# Shaping an antibody against a Microviridae nonstructural protein

An arginine on one of the target's helices is the landmark of this site: its long side chain offers a surface to pack against and a positive tip for salt bridges. The target is a nonstructural protein from an unclassified member of the Microviridae, possibly just one domain of it, and the binder is an antibody Fv. All structures and binding effects here are inferred by computation, not observed.

Target sequence: MILTIVATRDIKANAFAQPQFVQNIGHYMRAFSDEVNRKDENNLLWKHPEDFEIYELGKYDDNTAEFILHDKPKQLGVATNYVITKQ

Starting design: VH: EVQLVESGGGVVQPGGSLRLSCAASGFTLSKYDMHWVRQAPGKGLEWVSVILMGRGPMYYADSVKGRFSISRDDSKNSLYLQMNSLRTEDTALYYCAKDREMDYSSTDPDGYVMDVWGQGTTVTVSS VL: QSVLTQPPSASGTPGQRVTISCSGSSSNIGLLGANWYQQLPGTAPKLLIYSNKKRPSGVPDRFSGSKSGTSASLAISGLQSEDEADYYCAAMDNRLRGVFGGGTKLTVL

The two are predicted to dock like this:
């Protein structure tokens, strides 16, 4: 099974969070959109979406343990793209 | 037995408003991503808007953002498109479309897959 | 102007194989794959291919799809007169928006 490696970047800290291995990138993007819009004072994605980006780092084959990384992190989007218009 | 029936189209002057409806039968509308897609006379398909299943995040094509509003009423199993500040380029046949059931176990690409379409309702914006 | 680029027309004779191309980007087809819709004259679109190459129930196996990088292709083998229709590629982009190609009018000679 080929998994996609994704990570959120904190622009202010200039750091990437711990990567995640996702089976389905479309499902991940929908879940990420939900998290950006989940109101919680401890949820920085909701409080400061302008500070976060998401990246694809590469692929992982769980049959061979092979990592197929991109030459550079490939930006998938910025968290502000997913902020919904409530009205 | 799954069906979508659009209504509410008509003729309106530029700057006017219309509200389109889409009645769903044979499935629970809130369990699926739901789309509006339009087709101007003699032209191709243009995606307009989506409301995602569950909590209902909403996204819009740039051409309609700020003027159109998608919504649903779970108690009536119906989807709506409120169209304000209408322009002549909004003249089109408007389709309601249901996305397929999401397969959380699949590694295949999981973009939008509009598996059921209505027959459309016509909107004409003219002076 | 379409986000995905298709040839405006294609043609073939019955029994031939025809391909229709679709050019996208890393933010749509390259990320989330492609679907294909058939629109017969005067009718609503019908899902033909999803997830690059999968056929819904009732779609004959002479319709096939593929993806290479940021591009997709629809192939129709054993062309029949009832295949005369408009064909649209479609994708989802990285902003959760739907995108369509401009459509290809297929004529069966």
């Amino acid at each position: 099974m080929i998994l996609t490696i994704v990570a959120t970047r904190d622009i202010k800290a200039n750091a990437f969070a711990q990567p995640q291995f996702v089976q389905n990138i479309g499902h991940y993007m929908r879940a990420f959109s939900d998290e950006v819009n989940r109101k919680d004072e401890n949820n920085l994605l909701w409080k400061h979406p302008e500070d976060f980006e998401i990246y694809e780092l590469g692929k992982y084959d769980d049959n061979t343990a092979e990592f197929i990384l991109h030459d550079k992190p490939k930006q998938l989007g910025v968290a502000t793209n997913y902020v919904i218009t409530k009205q | 037995e799954v069906q979508l029936v659009e209504s509410g189209g008509g003729v309106v002057q530029p700057g006017g408003s219309l509200r389109l409806s889409c009645a769903a039968s044979g499935f629970t509308l809130s369990k699926y991503d739901m789309h509006w897609v339009r087709q101007a006379p003699g032209k191709g398909l243009e995606w307009v808007s989506v409301i995602l299943m569950g909590r209902g995040p909403m996204y819009y094509a740039d051409s309609v953002k700020g003027r159109f509003s998608i919504s649903r009423d779970d108690s009536k199993n119906s989807l709506y498109l409120q169209m304000n500040s209408l322009r002549t380029e909004d003249t089109a046949l408007y389709y309601c479309a249901k996305d397929r059931e999401m397969d959380y176990s699949s590694t295949d690409p999981d973009g939008y897959v509009m598996d059921v379409w209505g027959q459309g309702t016509t909107v004409t914006v003219s002076s | 102007q379409s986000v995905l680029t298709q040839p405006p027309s294609a043609s073939g004779t019955p029994g031939q194989r025809v391909t229709i191309s679709c050019s996208g980007s890393s933010s749509n087809i390259g990320l989330l794959g492609a679907n294909w819709y058939q629109q017969l004259p005067g009718t609503a679109p019908k899902l033909l291919i999803y997830s690059n190459k999968k056929r819904p129930s009732g779609v004959p196996d002479r319709f096939s799809g593929s993806k290479s990088g940021t591009s997709a292709s629809l192939a129709i083998s054993g062309l029949q007169s009832e295949d005369e229709a408009d064909y649209y590629c479609a994708a989802m982009d990285n902003r959760l928006r739907g995108v369509f190609g401009g459509g290809t009018k297929l004529t069966v000679l």

H: and L: mark the binder's heavy and light chains, numbered sequentially along each; unprefixed residues belong to the target. Initially, H:Asp33 forms a salt bridge with that arginine, Arg30. CDR-H3 lies along Gln23, Asn24 and His27, while the light chain covers Ile25, Met29 and Tyr82. Each variant is built on, and compared with, the best design so far.

## H:M58I and L:N94Y

With H:M58I and L:N94Y installed, the binder is predicted to be inferior. H:Met58 in CDR-H2 only grazes Ile84 and Thr85, whereas L:Asn94 in CDR-L3 hydrogen-bonds to the Leu76 backbone and, through its own backbone, to Tyr82. A bulky tyrosine may not fit there, but the variant has no reliable pose and either edit could be responsible.

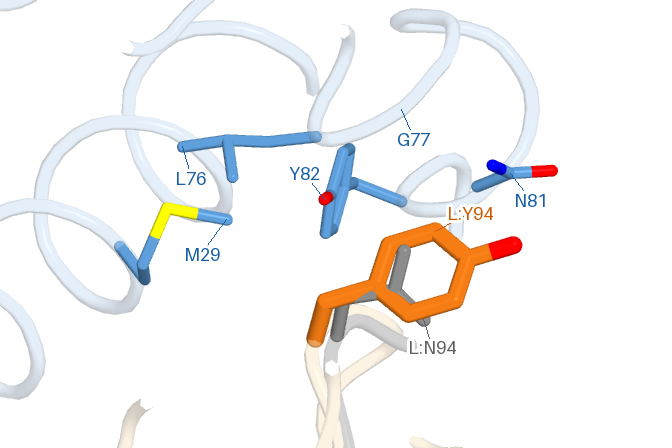
L:N94Y near Met29, Leu76 and Tyr82, with the old side chain gray, the new one orange and target residues blue. Throughout, dashed lines are the polar contacts of just the one model drawn; the text counts only contacts that most of the models share.

## H:P57K and H:Y104R

For H:P57K with H:Y104R, computed affinity decreases. H:Pro57 in CDR-H2 skims Asp34 and Ile84, and H:Tyr104 in CDR-H3 rests against His27. The new pose is uncertain; losing that ring and adding positive charge around Arg30 are both plausible costs.

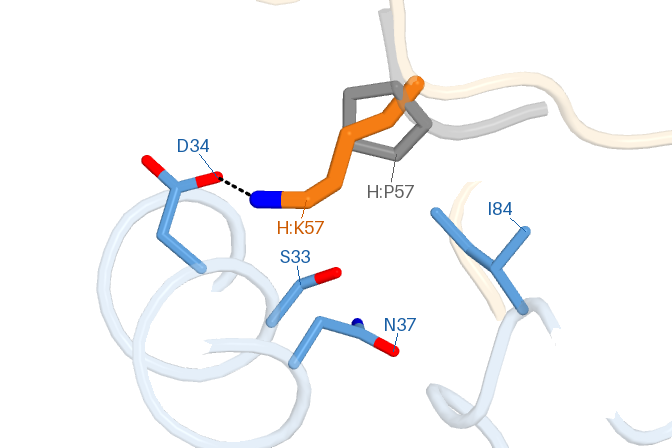
H:P57K beside Ser33, Asp34, Asn37 and Ile84.

## H:P57N and H:D99E

H:P57N with H:D99E is expected to improve binding. Unlike proline, H:Asn57 can donate hydrogen bonds, and it engages Asp34 and the Ser33 backbone while packing against Asn37 and Ile84. In CDR-H3, H:Asp99 has no stable contact, but glutamate, one carbon longer, forms a salt bridge with Arg30.

H:Arg55 also settles against Arg38, while H:Tyr59 loses its bond to Ser33 and L:Leu32 leaves Ile25. The edits share the credit, and both carry forward.

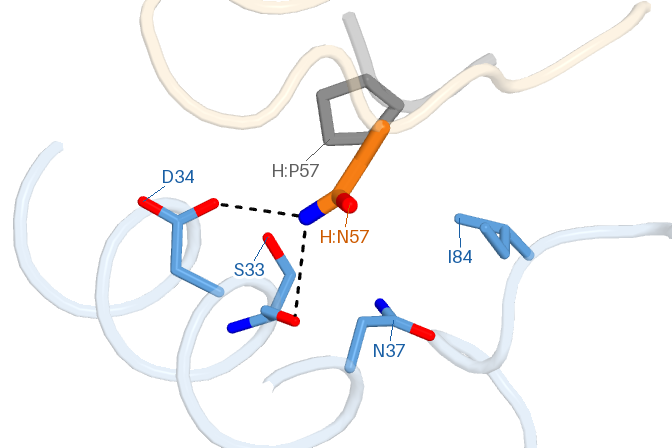
H:P57N among Ser33, Asp34, Asn37 and Ile84.

## L:R95K and L:L96N

Modelled binding after L:R95K and L:L96N deteriorates sharply. In CDR-L3, L:Arg95 packs against and hydrogen-bonds to Asn81, and L:Leu96 leans on Tyr82. Shortening the arginine or putting a polar amide against the aromatic ring could hurt, though no trustworthy pose is available to check.

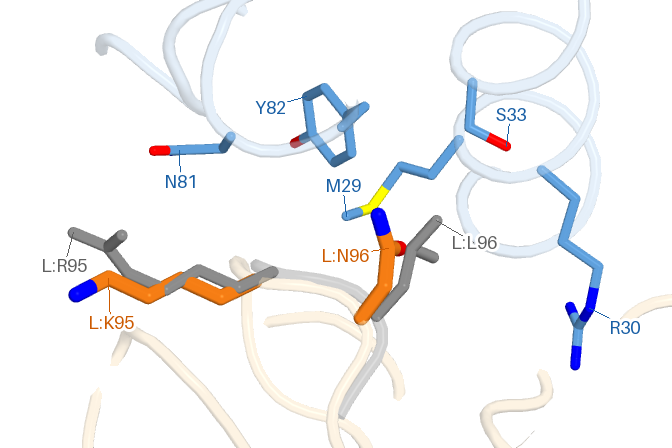
L:R95K and L:L96N near Met29, Asn81 and Tyr82, overlaid on the earlier design's pose.

## H:P109D

The predicted effect of H:P109D on binding is neutral. Neither proline nor aspartate holds a lasting target contact at this CDR-H3 position. H:Asp110 loses its backbone bond to Arg30, and L:Leu31 trades Leu76 for Met29. The edit is not kept.

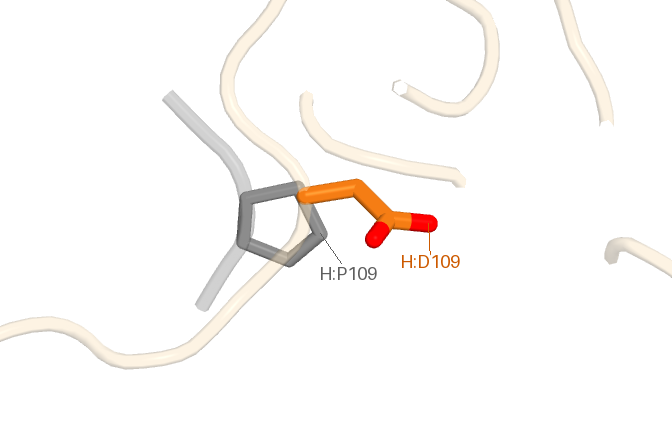
H:P109D, with no target residue near enough to draw.

## L:N94M

In the L:N94M variant, the modelled bond with the target is weaker. Methionine keeps the backbone bond to Tyr82 and packs against Met29 and Leu76, but loses asparagine's hydrogen bond to the Leu76 backbone. Extra hydrophobic contact apparently cannot replace it, which also fits the tyrosine result.

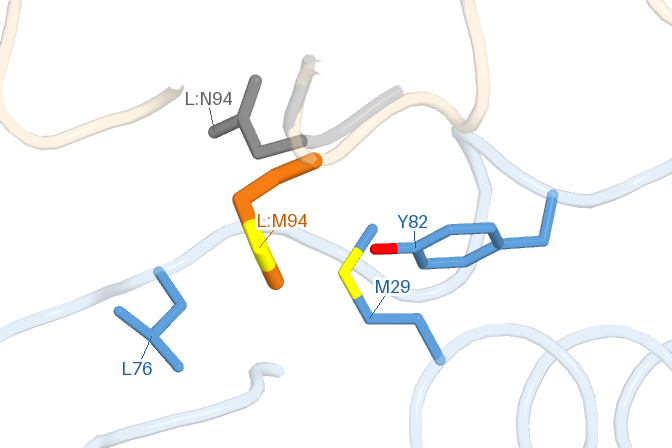
L:N94M beside Met29, Leu76 and Tyr82.

## H:D110K and L:L96V

With H:D110K and L:L96V installed, the binder is predicted to be far inferior, and its pose is unresolved. H:Asp110 in CDR-H3 bonds to Arg30 through its backbone, so lysine would bring like charges together. Valine stays hydrophobic but may be too short to reach Tyr82 as L:Leu96 does.

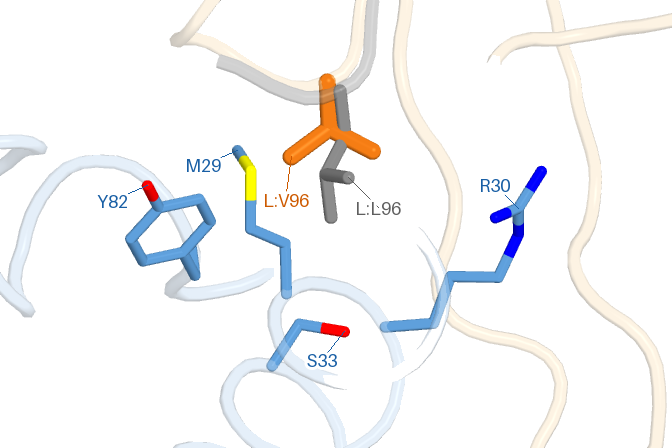
L:L96V near Met29, Arg30 and Tyr82, overlaid on the earlier design's pose.

## H:S105D and L:L31R

For H:S105D with L:L31R, computed affinity falls steeply. H:Ser105 in CDR-H3 brushes Gln23, while L:Leu31 in CDR-L1 packs against Leu76. Arginine may suit that hydrophobic patch poorly, but with paired edits and no dependable pose, this remains a guess.

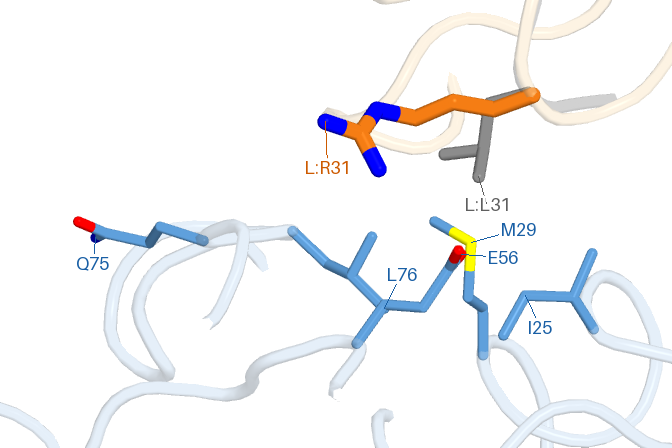
L:L31R near Ile25, Met29, Glu56 and Leu76, overlaid on the earlier design's pose.

## H:D33E and H:D110N

H:D33E with H:D110N is expected to strengthen binding. In CDR-H1, the longer H:Glu33 keeps the salt bridge to Arg30 and now packs against it too. H:Asn110 retains the backbone bond to Arg30, adds packing on Asn24 and removes a charge from an acidic loop. Both edits carry forward.

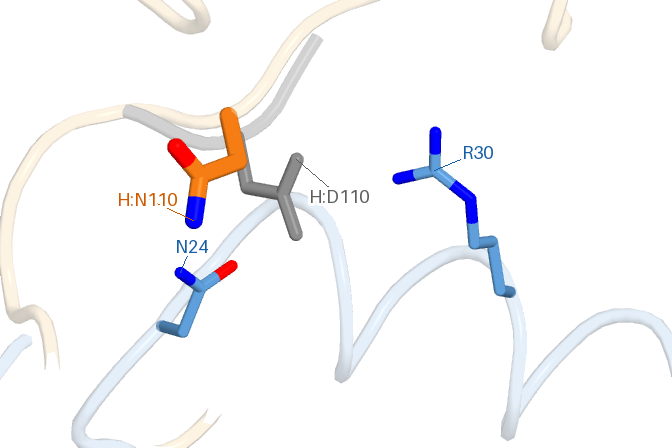
H:D110N beside Asn24 and Arg30.

## H:P109D with H:Asn110 in place

Predicted binding after H:P109D now improves greatly. Proline has no stable contact, whereas H:Asp109 bonds to Asn24 through its backbone. This outweighs lost packing of H:Met102 on His27, H:Asn110 on Asn24 and L:Met92 on Arg30, and the edit is kept.

Why was it neutral before? Replacing proline frees a backbone NH and relaxes the loop, but earlier it also put three aspartates in a row. H:Asn110 may relieve that repulsion, although H:Glu33 is new as well.

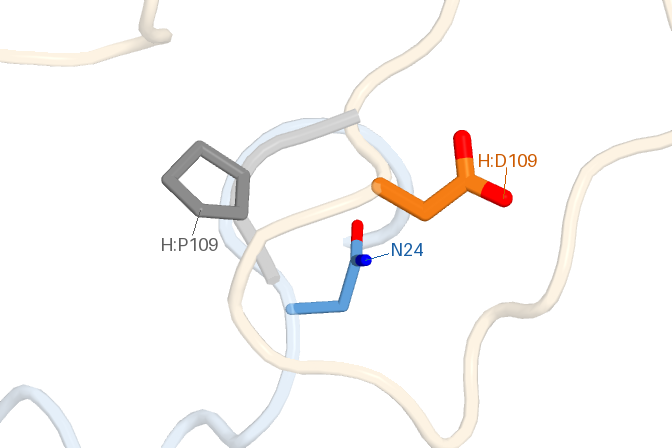
H:P109D beside Asn24, with the old binder overlaid on the new pose.

## H:R55N and H:V113I

The computed effect of H:R55N with H:V113I is a reduction in binding. H:Arg55 in CDR-H2 forms a salt bridge with Asp34 and a hydrogen bond to the Asn37 backbone; the shorter, neutral asparagine only grazes Asp34. H:Ile113 in CDR-H3, like valine, has no stable target contact, and L:Met92 returns to Arg30. The lost salt bridge looks costly, but it is not tested alone.

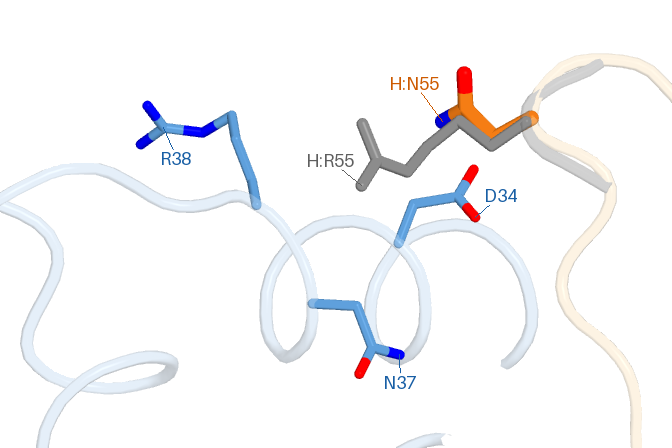
H:R55N facing Asp34, Asn37 and Arg38.

## H:V113I

In the variant with H:V113I alone, modelled binding is also weaker, so H:R55N need not explain the previous loss. Isoleucine makes no lasting contact, yet H:Ser105, H:Asp109 and H:Asn110 lose hydrogen bonds to Gln23, Asn24 and Gly26, respectively. The extra bulk may shift CDR-H3, and added light-chain packing on Met29 and Arg30 does not compensate.

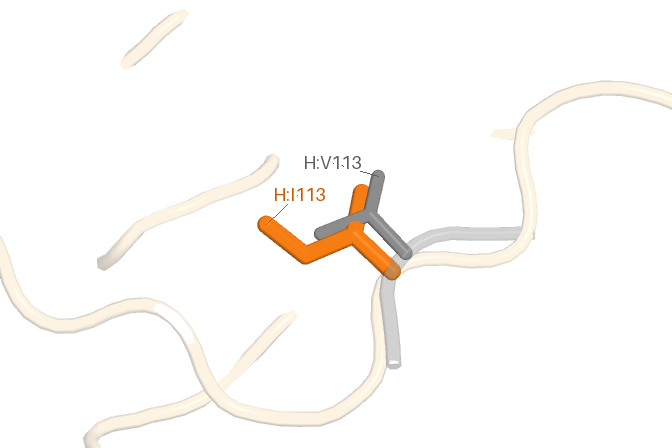
H:V113I, with no target residue close enough to show.

## H:N110D and L:L32F

With H:N110D and L:L32F installed, the binder is predicted to be much poorer. H:Asn110 hydrogen-bonds to the Gly26 backbone and to Arg30; aspartate scarcely reaches either. In CDR-L1, phenylalanine keeps leucine's packing on Ile25 and Met29 and extends to Gly26. CDR-H3 rearranges: H:Ser106 and H:Asp109 release Asn24, while H:Asp108 and H:Gly111 make backbone bonds to Asn24 and Arg30, respectively.

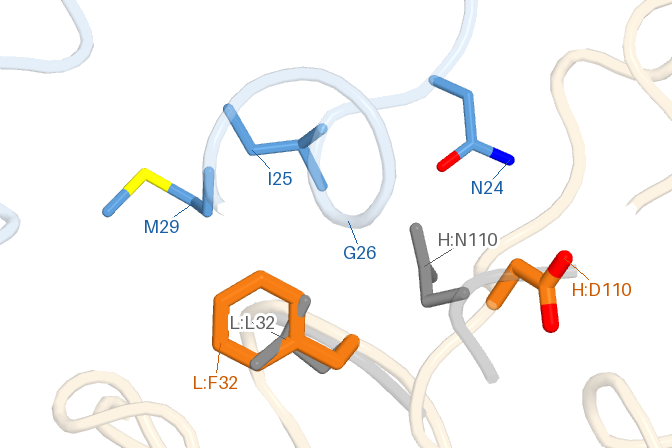
H:N110D and L:L32F around Asn24, Ile25, Gly26 and Met29.

## H:N110D

For H:N110D alone, computed affinity decreases, though less severely. The bonds to Gly26 and Arg30 again disappear, along with H:Asp109's bond to Asn24 and some packing on Ile25 and Ile84. Asparagine's amide can donate a hydrogen bond to a backbone carbonyl, which aspartate cannot, and this probably explains the preference. The milder loss suggests L:L32F adds a cost of its own.

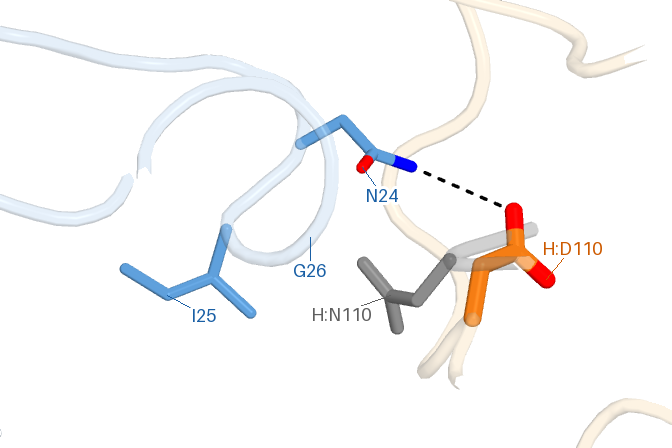
H:N110D near Asn24, Ile25 and Gly26.

## H:D103L and L:R95N

H:D103L with L:R95N is expected to weaken binding substantially. Position 103 in CDR-H3 only skims Asn24 with either side chain, and L:Asn95 keeps arginine's packing on Asn81 while adding a hydrogen bond. These local contacts do not explain the result. Despite new packing elsewhere, H:Asn110 lets go of Gly26 and Arg30, hinting at a displaced loop.

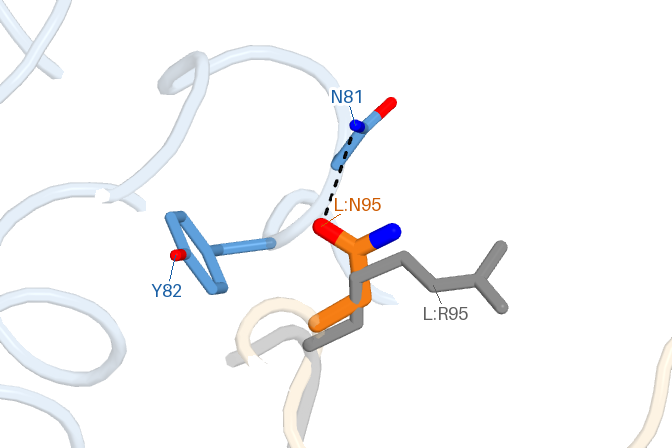
L:R95N beside Asn81 and Tyr82.

## H:D109T and L:L32F

Modelled binding after H:D109T and L:L32F deteriorates markedly. H:Thr109 packs on Ile25 in place of aspartate's backbone bond to Asn24, so removing proline does not guarantee that bond. L:Phe32 again reaches beyond Ile25 and Met29 to Gly26, while H:Asn110 leaves Gly26 and H:Thr107 leaves Gln23. The ring may crowd CDR-H3, though threonine could contribute too.

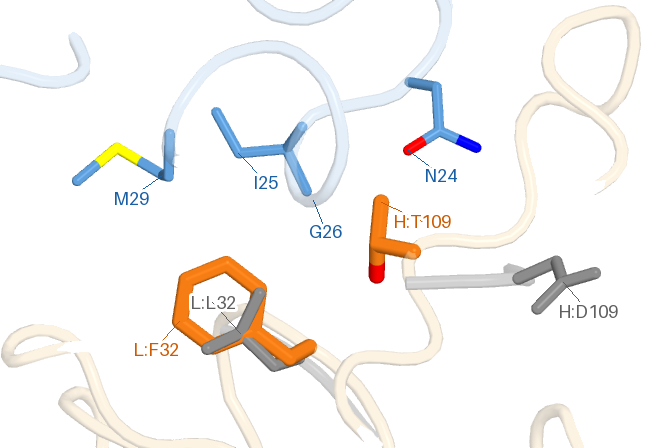
H:D109T and L:L32F around Asn24, Ile25, Gly26 and Met29.

## H:G111R and L:M92E

The predicted effect of H:G111R with L:M92E is a large reduction in binding. H:Gly111 in CDR-H3 and L:Met92 in CDR-L3 both lightly touch Arg30, and the methionine also brushes Gly26. An arginine could crowd and repel Arg30, and glutamate might be buried unfavorably, but no credible pose emerges.

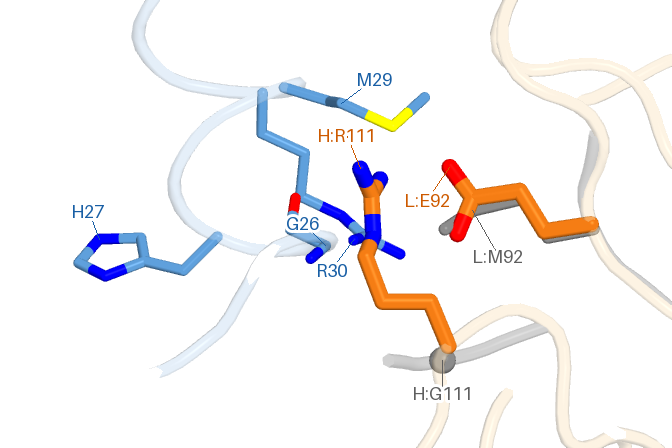
H:G111R and L:M92E near Gly26, His27, Met29 and Arg30, overlaid on the earlier design's pose.

## The final design

The best design overall carries H:D33E, H:P57N, H:D99E, H:P109D and H:D110N, with the light chain unchanged. It is predicted to bind far better than the start, with a confidently modelled interface.

Final design: VH: EVQLVESGGGVVQPGGSLRLSCAASGFTLSKYEMHWVRQAPGKGLEWVSVILMGRGNMYYADSVKGRFSISRDDSKNSLYLQMNSLRTEDTALYYCAKEREMDYSSTDDNGYVMDVWGQGTTVTVSS VL: QSVLTQPPSASGTPGQRVTISCSGSSSNIGLLGANWYQQLPGTAPKLLIYSNKKRPSGVPDRFSGSKSGTSASLAISGLQSEDEADYYCAAMDNRLRGVFGGGTKLTVL

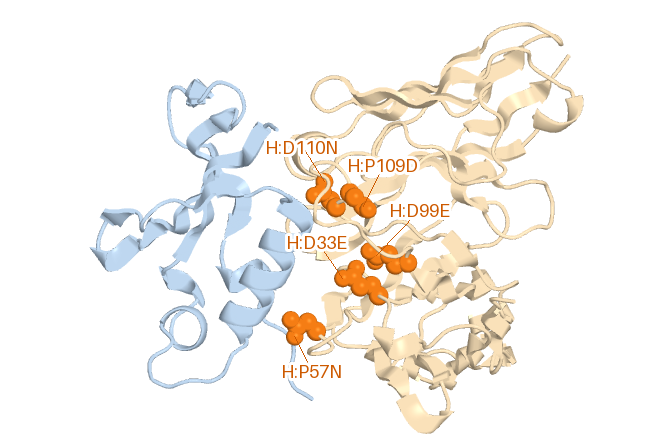
The whole final complex, with the target pale blue, the binder pale orange and side chains that differ from the start as orange spheres.

## What this target wants

The predictions favor long acidic side chains around Arg30, supplied by H:Glu33 and H:Glu99, and hydrogen-bond donors facing Asp34, supplied by H:Arg55 and H:Asn57. Each of these glutamates, like H:Asn57, arrives with another edit, so their individual worth is uncertain.

Single edits give firmer support to H:Asp109 beside H:Asn110, holding CDR-H3 against Asn24, Gly26 and Arg30, with H:Val113 supporting the loop. They also favor the small amide of L:Asn94 at the Leu76 backbone. The hydrophobic surface of Ile25, Met29, Leu76 and Tyr82 appears well served by L:Leu31, L:Leu32 and L:Leu96, while H:Tyr59 and H:Tyr104 cover Tyr82 and His27.

The predictions argue against aspartate at H:110 and extra bulk at H:113 or L:94. More tentatively, they discourage phenylalanine at L:32, new positive charge near Arg30, and polar or shorter replacements for the light-chain leucines. Added packing is seldom expected to pay when it costs CDR-H3 its hydrogen bonds.